Student: The target is a NifU family protein from a Candidatus Bathyarchaeota archaeon, possibly just one domain: MLKEKVMDVLNAIKPFLEAYGNGYSEVNVDLDGNVRIKLKNSCLICKHLITQLLREKVPEVKEVAVS

The starting design is an 88-residue minibinder: MILEGLEEAIEILEKMPEADEKELRKAIKVLEKLKSQYADLDPEKAKTVDEMVAMLKVFIKSKQSNEFFNAVKRVILQDLKQYAKEEQ

A model of the two together, with the target as the first chain:
Amino acid sequence: MLKEKVMDVLNAIKPFLEAYGNGYSEVNVDLDGNVRIKLKNSCLICKHLITQLLREKVPEVKEVAVS
Amino acid sequence: MILEGLEEAIEILEKMPEADEKELRKAIKVLEKLKSQYADLDPEKAKTVDEMVAMLKVFIKSKQSNEFFNAVKRVILQDLKQYAKEEQ
Repeated sequence: MLKEKVMDVLNAIKPFLEAYGNGYSEVNVDLDGNVRIKLKNSCLICKHLITQLLREKVPEVKEVAVS
Repeated sequence: MILEGLEEAIEILEKMPEADEKELRKAIKVLEKLKSQYADLDPEKAKTVDEMVAMLKVFIKSKQSNEFFNAVKRVILQDLKQYAKEEQ
């Protein structure tokens, strides 16, 4: 399932977020393949990493929004 | 104003095909100096550099795949190279 693939990627990234006291406050994956992720704190490099890895590992995603 | 360490950090990371603790610690030292220089000039860049340092430290503390290391390295290099372009 799409959400399961997305969560696998997000879980791999999680230790890197936690190293700076961050984490996910919201993860939404809809049936159309749009992914919306909110971080506990703004983090530009985190946004870039999440977006890049999701597109590489889960090519089925359509929109990826990280905030 | 001279941004010491920016090009050095890029060079160290570009020449590191897999996570190496000695080279990672070297890159981190350079990035911490860069963070200090940005603290007054561009606090948002200083914050981003500090986040880069935290990410690199994960590779010293834990075993990760080489694929994942190179993904993180690419993102860090992309941002550092953008900073270098902006400083020209």

How does it sit?

Tutor: Its helices 3 and 4 cover a largely hydrophobic patch formed by target F16, Y20, I45, L49 and L53. Around the edge, binder K47, D50 and D79 hydrogen-bond to target S42, Y20 and H48, while binder E67 and R74 form salt bridges with target K57 and E56. Every structure and binding outcome here is computed, not measured.

Student: What does F59M do in the first round?

Tutor: It is predicted to weaken binding. Both side chains touch target F16 from helix 3, but binder M55 loses target L49, and packing near target A19 and Y20 thins. Flexible methionine may support its neighbors less well. The starting design remains the parent sequence.

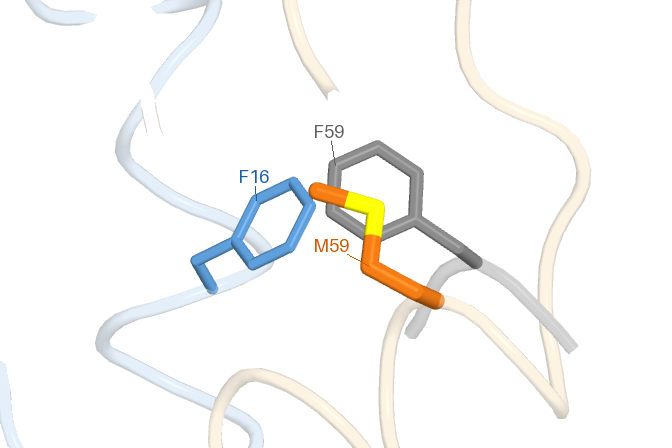
F59M beside target F16, with the old side chain gray, the new one orange and target residues blue. Only one of the repeated predictions is pictured each time, with dashes for its possible hydrogen bonds; only those that persist from model to model count as bonds in the text.

Student: And E51Y?

Tutor: Predicted binding is essentially unchanged, so it is not kept. This helix 3 tyrosine retains glutamate's packing against target Y20, C43 and I45, reaches C46 and hydrogen-bonds to N22. Binder M55 meanwhile loses target C46 and L49, perhaps cancelling the gain.

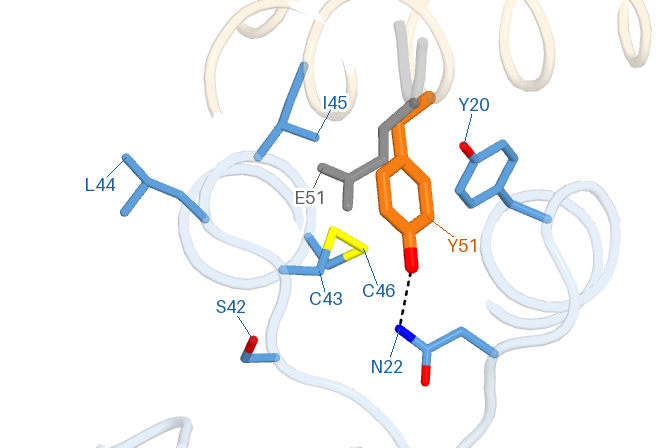
E51Y among target Y20, N22, C43, I45 and C46.

Student: What about V75A?

Tutor: That is expected to hurt. From helix 4, valine touches target I45, H48, L49 and Q52, whereas alanine reaches only L49. It probably leaves a gap, and the parent sequence stands.

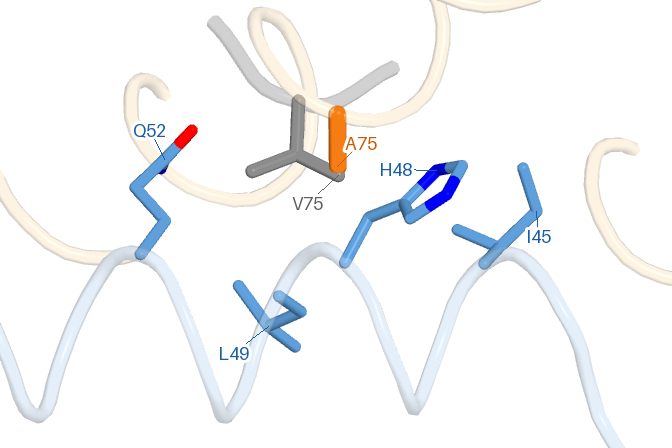
V75A with target I45, H48, L49 and Q52.

Student: How does D50P fare?

Tutor: The variant is less likely to bind, by the model, and is dropped. Aspartate packs against target Y20 and hydrogen-bonds to it; proline makes no lasting contact. Lacking a backbone NH, it may also distort helix 3.

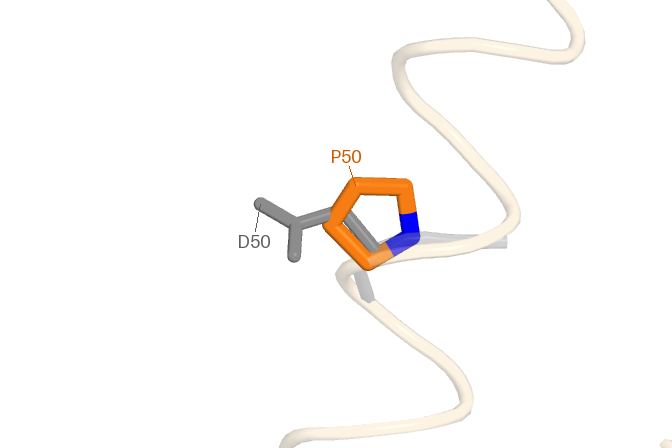
D50P, with the old binder overlaid on the new pose and no target residue near enough to draw.

Student: What happens with K47A+M55L+V58T?

Tutor: Predicted binding weakens sharply, so the set is discarded. On helix 3, alanine forfeits lysine's hydrogen bonds to target S42. Leucine keeps target F16 and I45 but misses C46 and L49, and threonine brings a polar group to F16. Any of these could contribute.

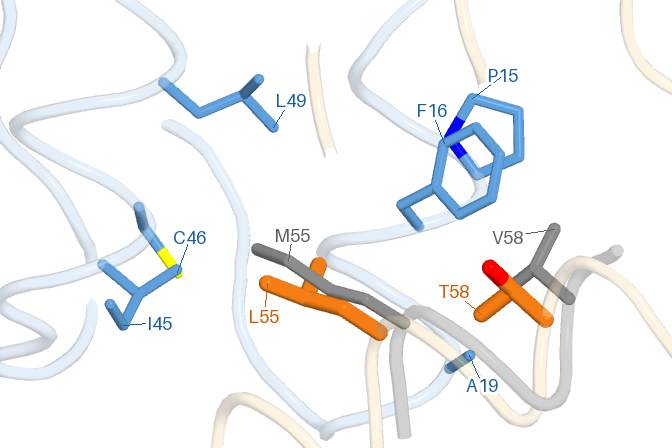
M55L and V58T near target F16, I45, C46 and L49.

Student: And V58I alone?

Tutor: It is predicted to strengthen binding and becomes the parent sequence. Valine touches only target F16, while isoleucine also reaches A19 and Y20, plausibly burying more hydrophobic surface. Binder D50 lets go of target Y20, but binder E51 gains hydrogen bonds to the backbone of target L44 and I45.

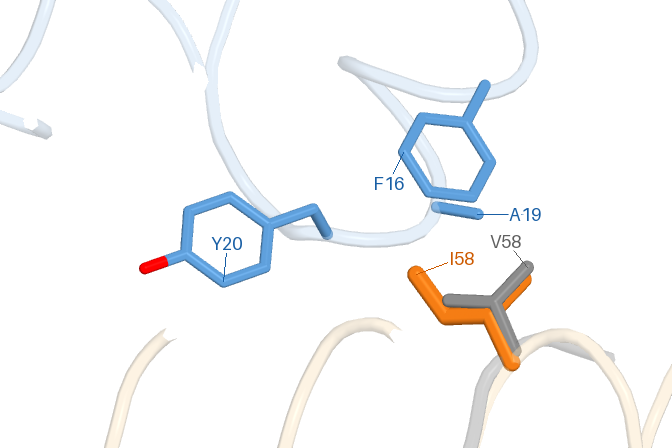
V58I with target F16, A19 and Y20, the old binder overlaid on the new pose.

Student: What comes of E51N+M52K?

Tutor: The pair is far less likely to bind, by the model, and is rejected. No reliable pose emerges, so explanations are tentative. Shorter asparagine might miss glutamate's backbone hydrogen bonds, while lysine puts a charge where methionine meets hydrophobic target I45.

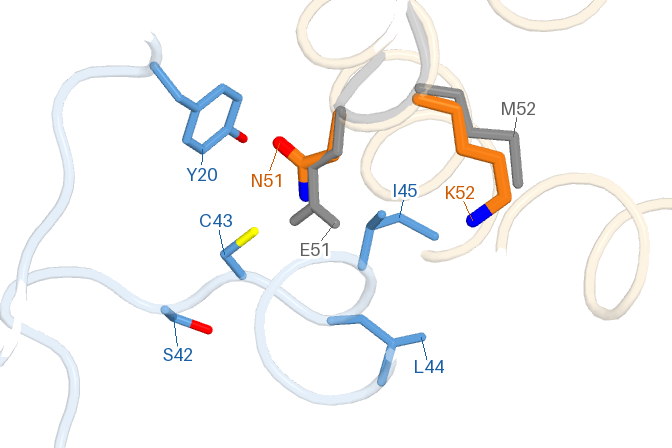
E51N and M52K overlaid on the earlier pose, near target C43, L44 and I45.

Student: How about E67D+F68Y+D79G?

Tutor: These helix 4 substitutions are predicted to impair binding and go no further. Aspartate preserves the salt bridge to target K57. Tyrosine trades target F16 for I13, L53 and a hydrogen bond to the A12 backbone, while glycine loses the bond to target H48. Glycine may also loosen the helix, though no single cause is isolated.

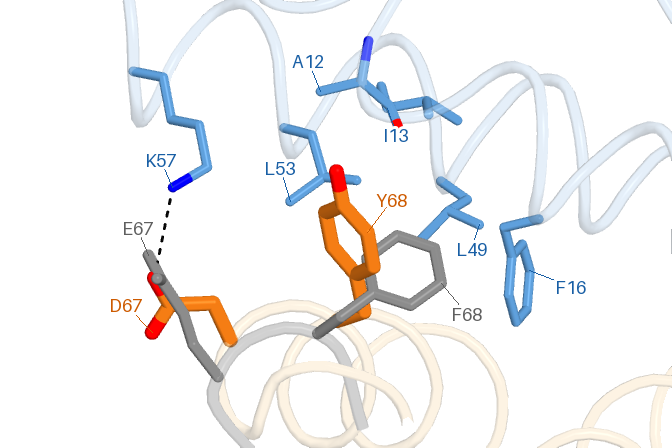
F68Y and E67D with target A12, I13, F16, L53 and K57.

Student: What does A54R+V75T do?

Tutor: It is expected to help, and both join the parent sequence. Arginine on helix 3 keeps alanine's packing against target Y20 and adds a hydrogen bond to its backbone. Threonine, shaped like valine, still touches target H48 and L49 and now hydrogen-bonds to Q52. Either new bond could matter.

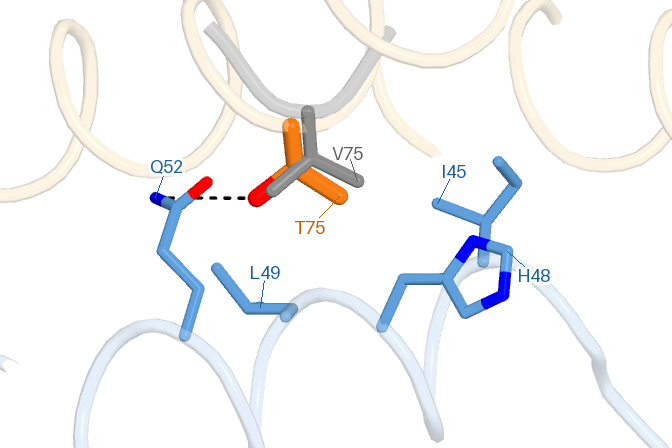
V75T among target I45, H48, L49 and Q52.

Student: And R54K+D79P?

Tutor: The model predicts much weaker binding, so neither stays. Lysine touches target Y20 without arginine's backbone bond. Proline loses target H48, only grazes I45 and may disturb helix 4, where binder V72 loses target F16 and L49.

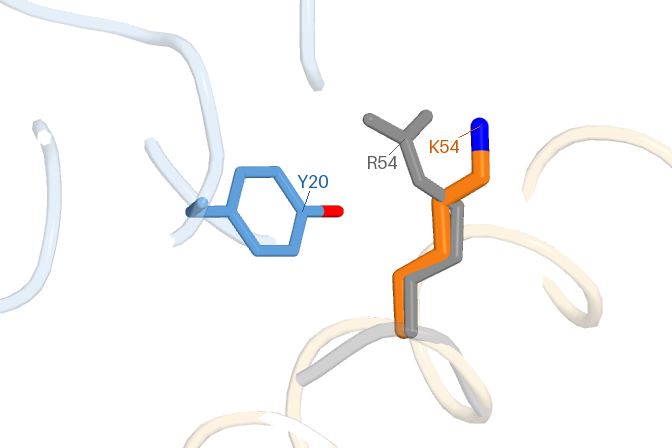
R54K beside target Y20.

Student: What about D79V by itself?

Tutor: It makes no appreciable difference to predicted binding, and the parent sequence keeps aspartate. Valine retains target I45 but gives up the hydrogen bond to H48, while binder T48 picks up target L44. That bond therefore looks dispensable.

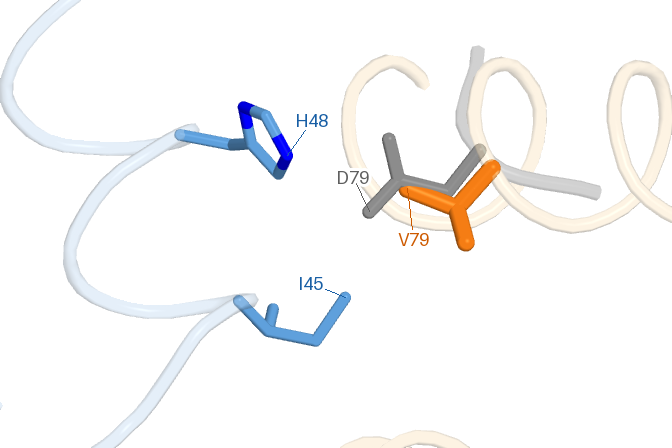
D79V near target I45 and H48.

Student: How does F59I+F68L+A71D turn out?

Tutor: The trio is predicted to improve binding and is carried forward. Isoleucine only brushes target F16, and leucine keeps F16 but loses I13 and L53. On helix 4, aspartate retains alanine's contacts with target Q52 and L53, yet sits near the like-charged E56. These contacts do not explain the gain.

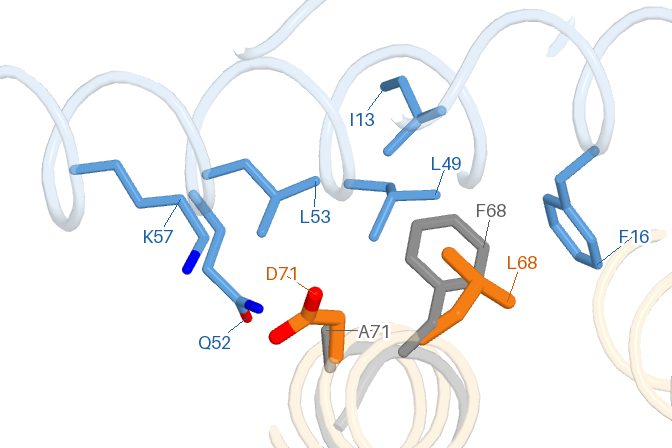
A71D and F68L with target I13, F16, Q52 and L53.

Student: Then M52D+L68H?

Tutor: It is expected to hurt badly and is set aside. Aspartate scarcely reaches target I45, which methionine packs against. Histidine touches target I13 and F16, but binder E67 loses its salt bridge to target K57. Polar groups may suit these hydrophobic surfaces poorly.

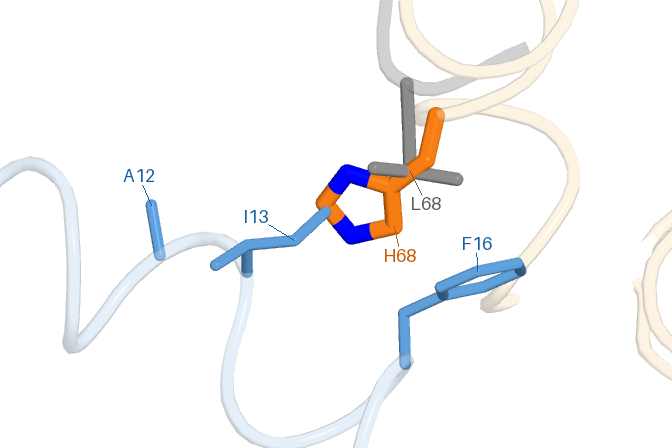
L68H near target A12, I13 and F16.

Student: What is predicted for E51F+E67L?

Tutor: A large loss of binding, with no trustworthy pose, so the parent sequence holds. The new side chains cannot reproduce E51's hydrogen bonds to the backbone of target L44 and I45, or E67's salt bridge to target K57. Tyrosine's earlier tolerance at 51 suggests ring size alone is not responsible.

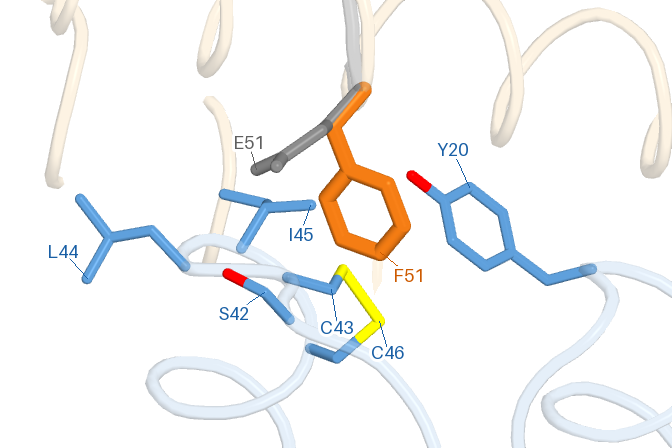
E51F overlaid on the earlier pose, near target Y20, C43, L44 and I45.

Student: And R54M+M55F+I76K?

Tutor: This variant is much less likely to bind, by the model, and is dropped without a convincing pose. Methionine cannot supply arginine's hydrogen bond to target Y20. Rigid phenylalanine may fit poorly between target F16, Y20, I45 and C46, and lysine adds charge where helix 4's isoleucine touches I45.

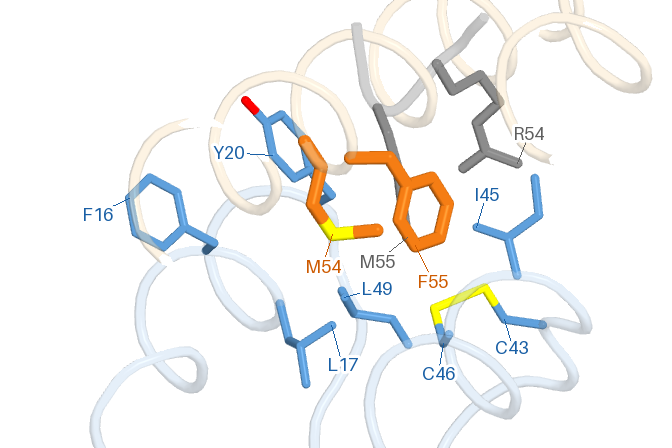
M55F and R54M with target F16, Y20, I45 and C46.

Student: What about E67N+T75Y?

Tutor: Binding is predicted to suffer severely, and neither is kept. The pose is again uncertain. Neutral asparagine cannot form the salt bridge to target K57, and tyrosine may crowd threonine's site among target I45, H48, L49 and Q52.

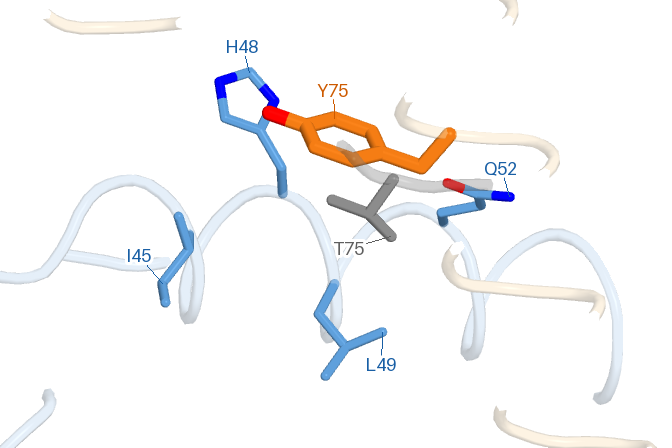
T75Y with target I45, H48, L49 and Q52.

Student: How does M55W+I58L+D79L do?

Tutor: It is predicted to weaken binding greatly and is discarded. Tryptophan adds target L17 and L49 to methionine's contacts, but L58 loses target Y20, L79 loses target I45 and the H48 hydrogen bond, and binder V72 leaves target F16. The large ring may displace its neighbors despite touching more.

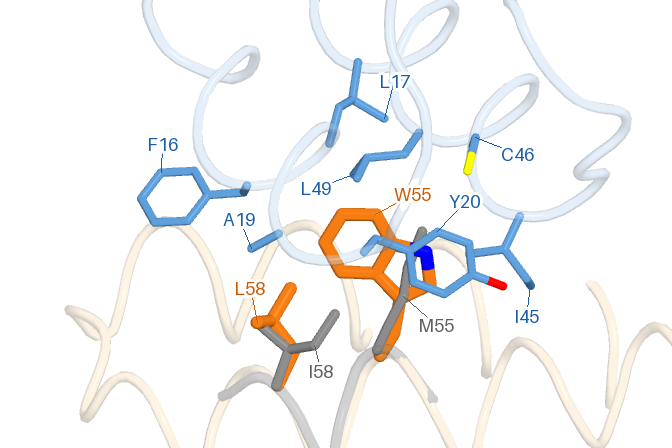
M55W and I58L among target F16, L17, A19, Y20 and L49.

Student: And M55I+D71A+T75V?

Tutor: The model expects this to hurt considerably, leaving the parent sequence unchanged. Isoleucine misses target C46, and valine loses the hydrogen bonds to Q52. Alanine removes the like charge near target E56, yet any relief is insufficient. The individual effects cannot be separated.

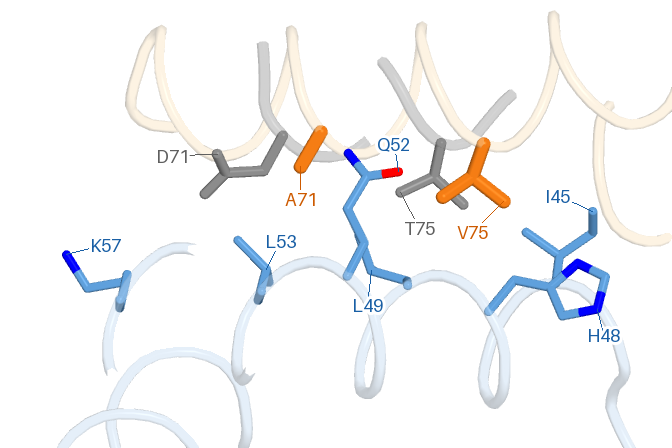
T75V and D71A near target H48, L49, Q52 and L53.

Student: Which design comes out best?

Tutor: The one carrying A54R+V58I+F59I+F68L+A71D+V75T, with a confidently modeled interface and far stronger predicted binding than the start: MILEGLEEAIEILEKMPEADEKELRKAIKVLEKLKSQYADLDPEKAKTVDEMVRMLKIIIKSKQSNELFNDVKRTILQDLKQYAKEEQ

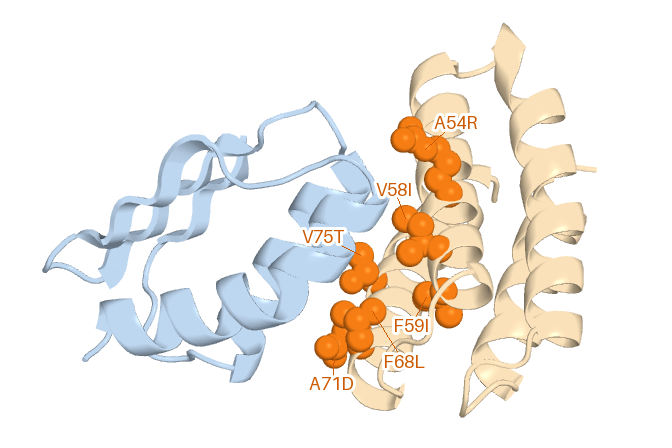
The final complex, with the target pale blue, the binder pale orange and side chains that differ from the start as orange spheres.

Student: So what does this target want from a binder?

Tutor: The predictions favor hydrophobic cover over target F16, Y20, I45 and L49, supplied by binder M52, M55, I58, L68, V72 and I76. Isoleucine at 58 is the clearest individual gain. Methionine looks preferable at 55, although its replacements all come with other substitutions.

Around that core, they favor polar partners: binder R54 for the target Y20 backbone, E51 for the L44 and I45 backbone, T75 for Q52, and E67 and R74 for K57 and E56. There is some latitude, since tyrosine at 51 and valine at 79 each leave predicted binding about level.

They disfavor alanine at 75, methionine at 59 and proline at 50. With less certainty, because the evidence comes from combinations, they also argue against charges beside target I45, large rings at binder 55 or 75, proline at 79 and removing the negative charge at 67.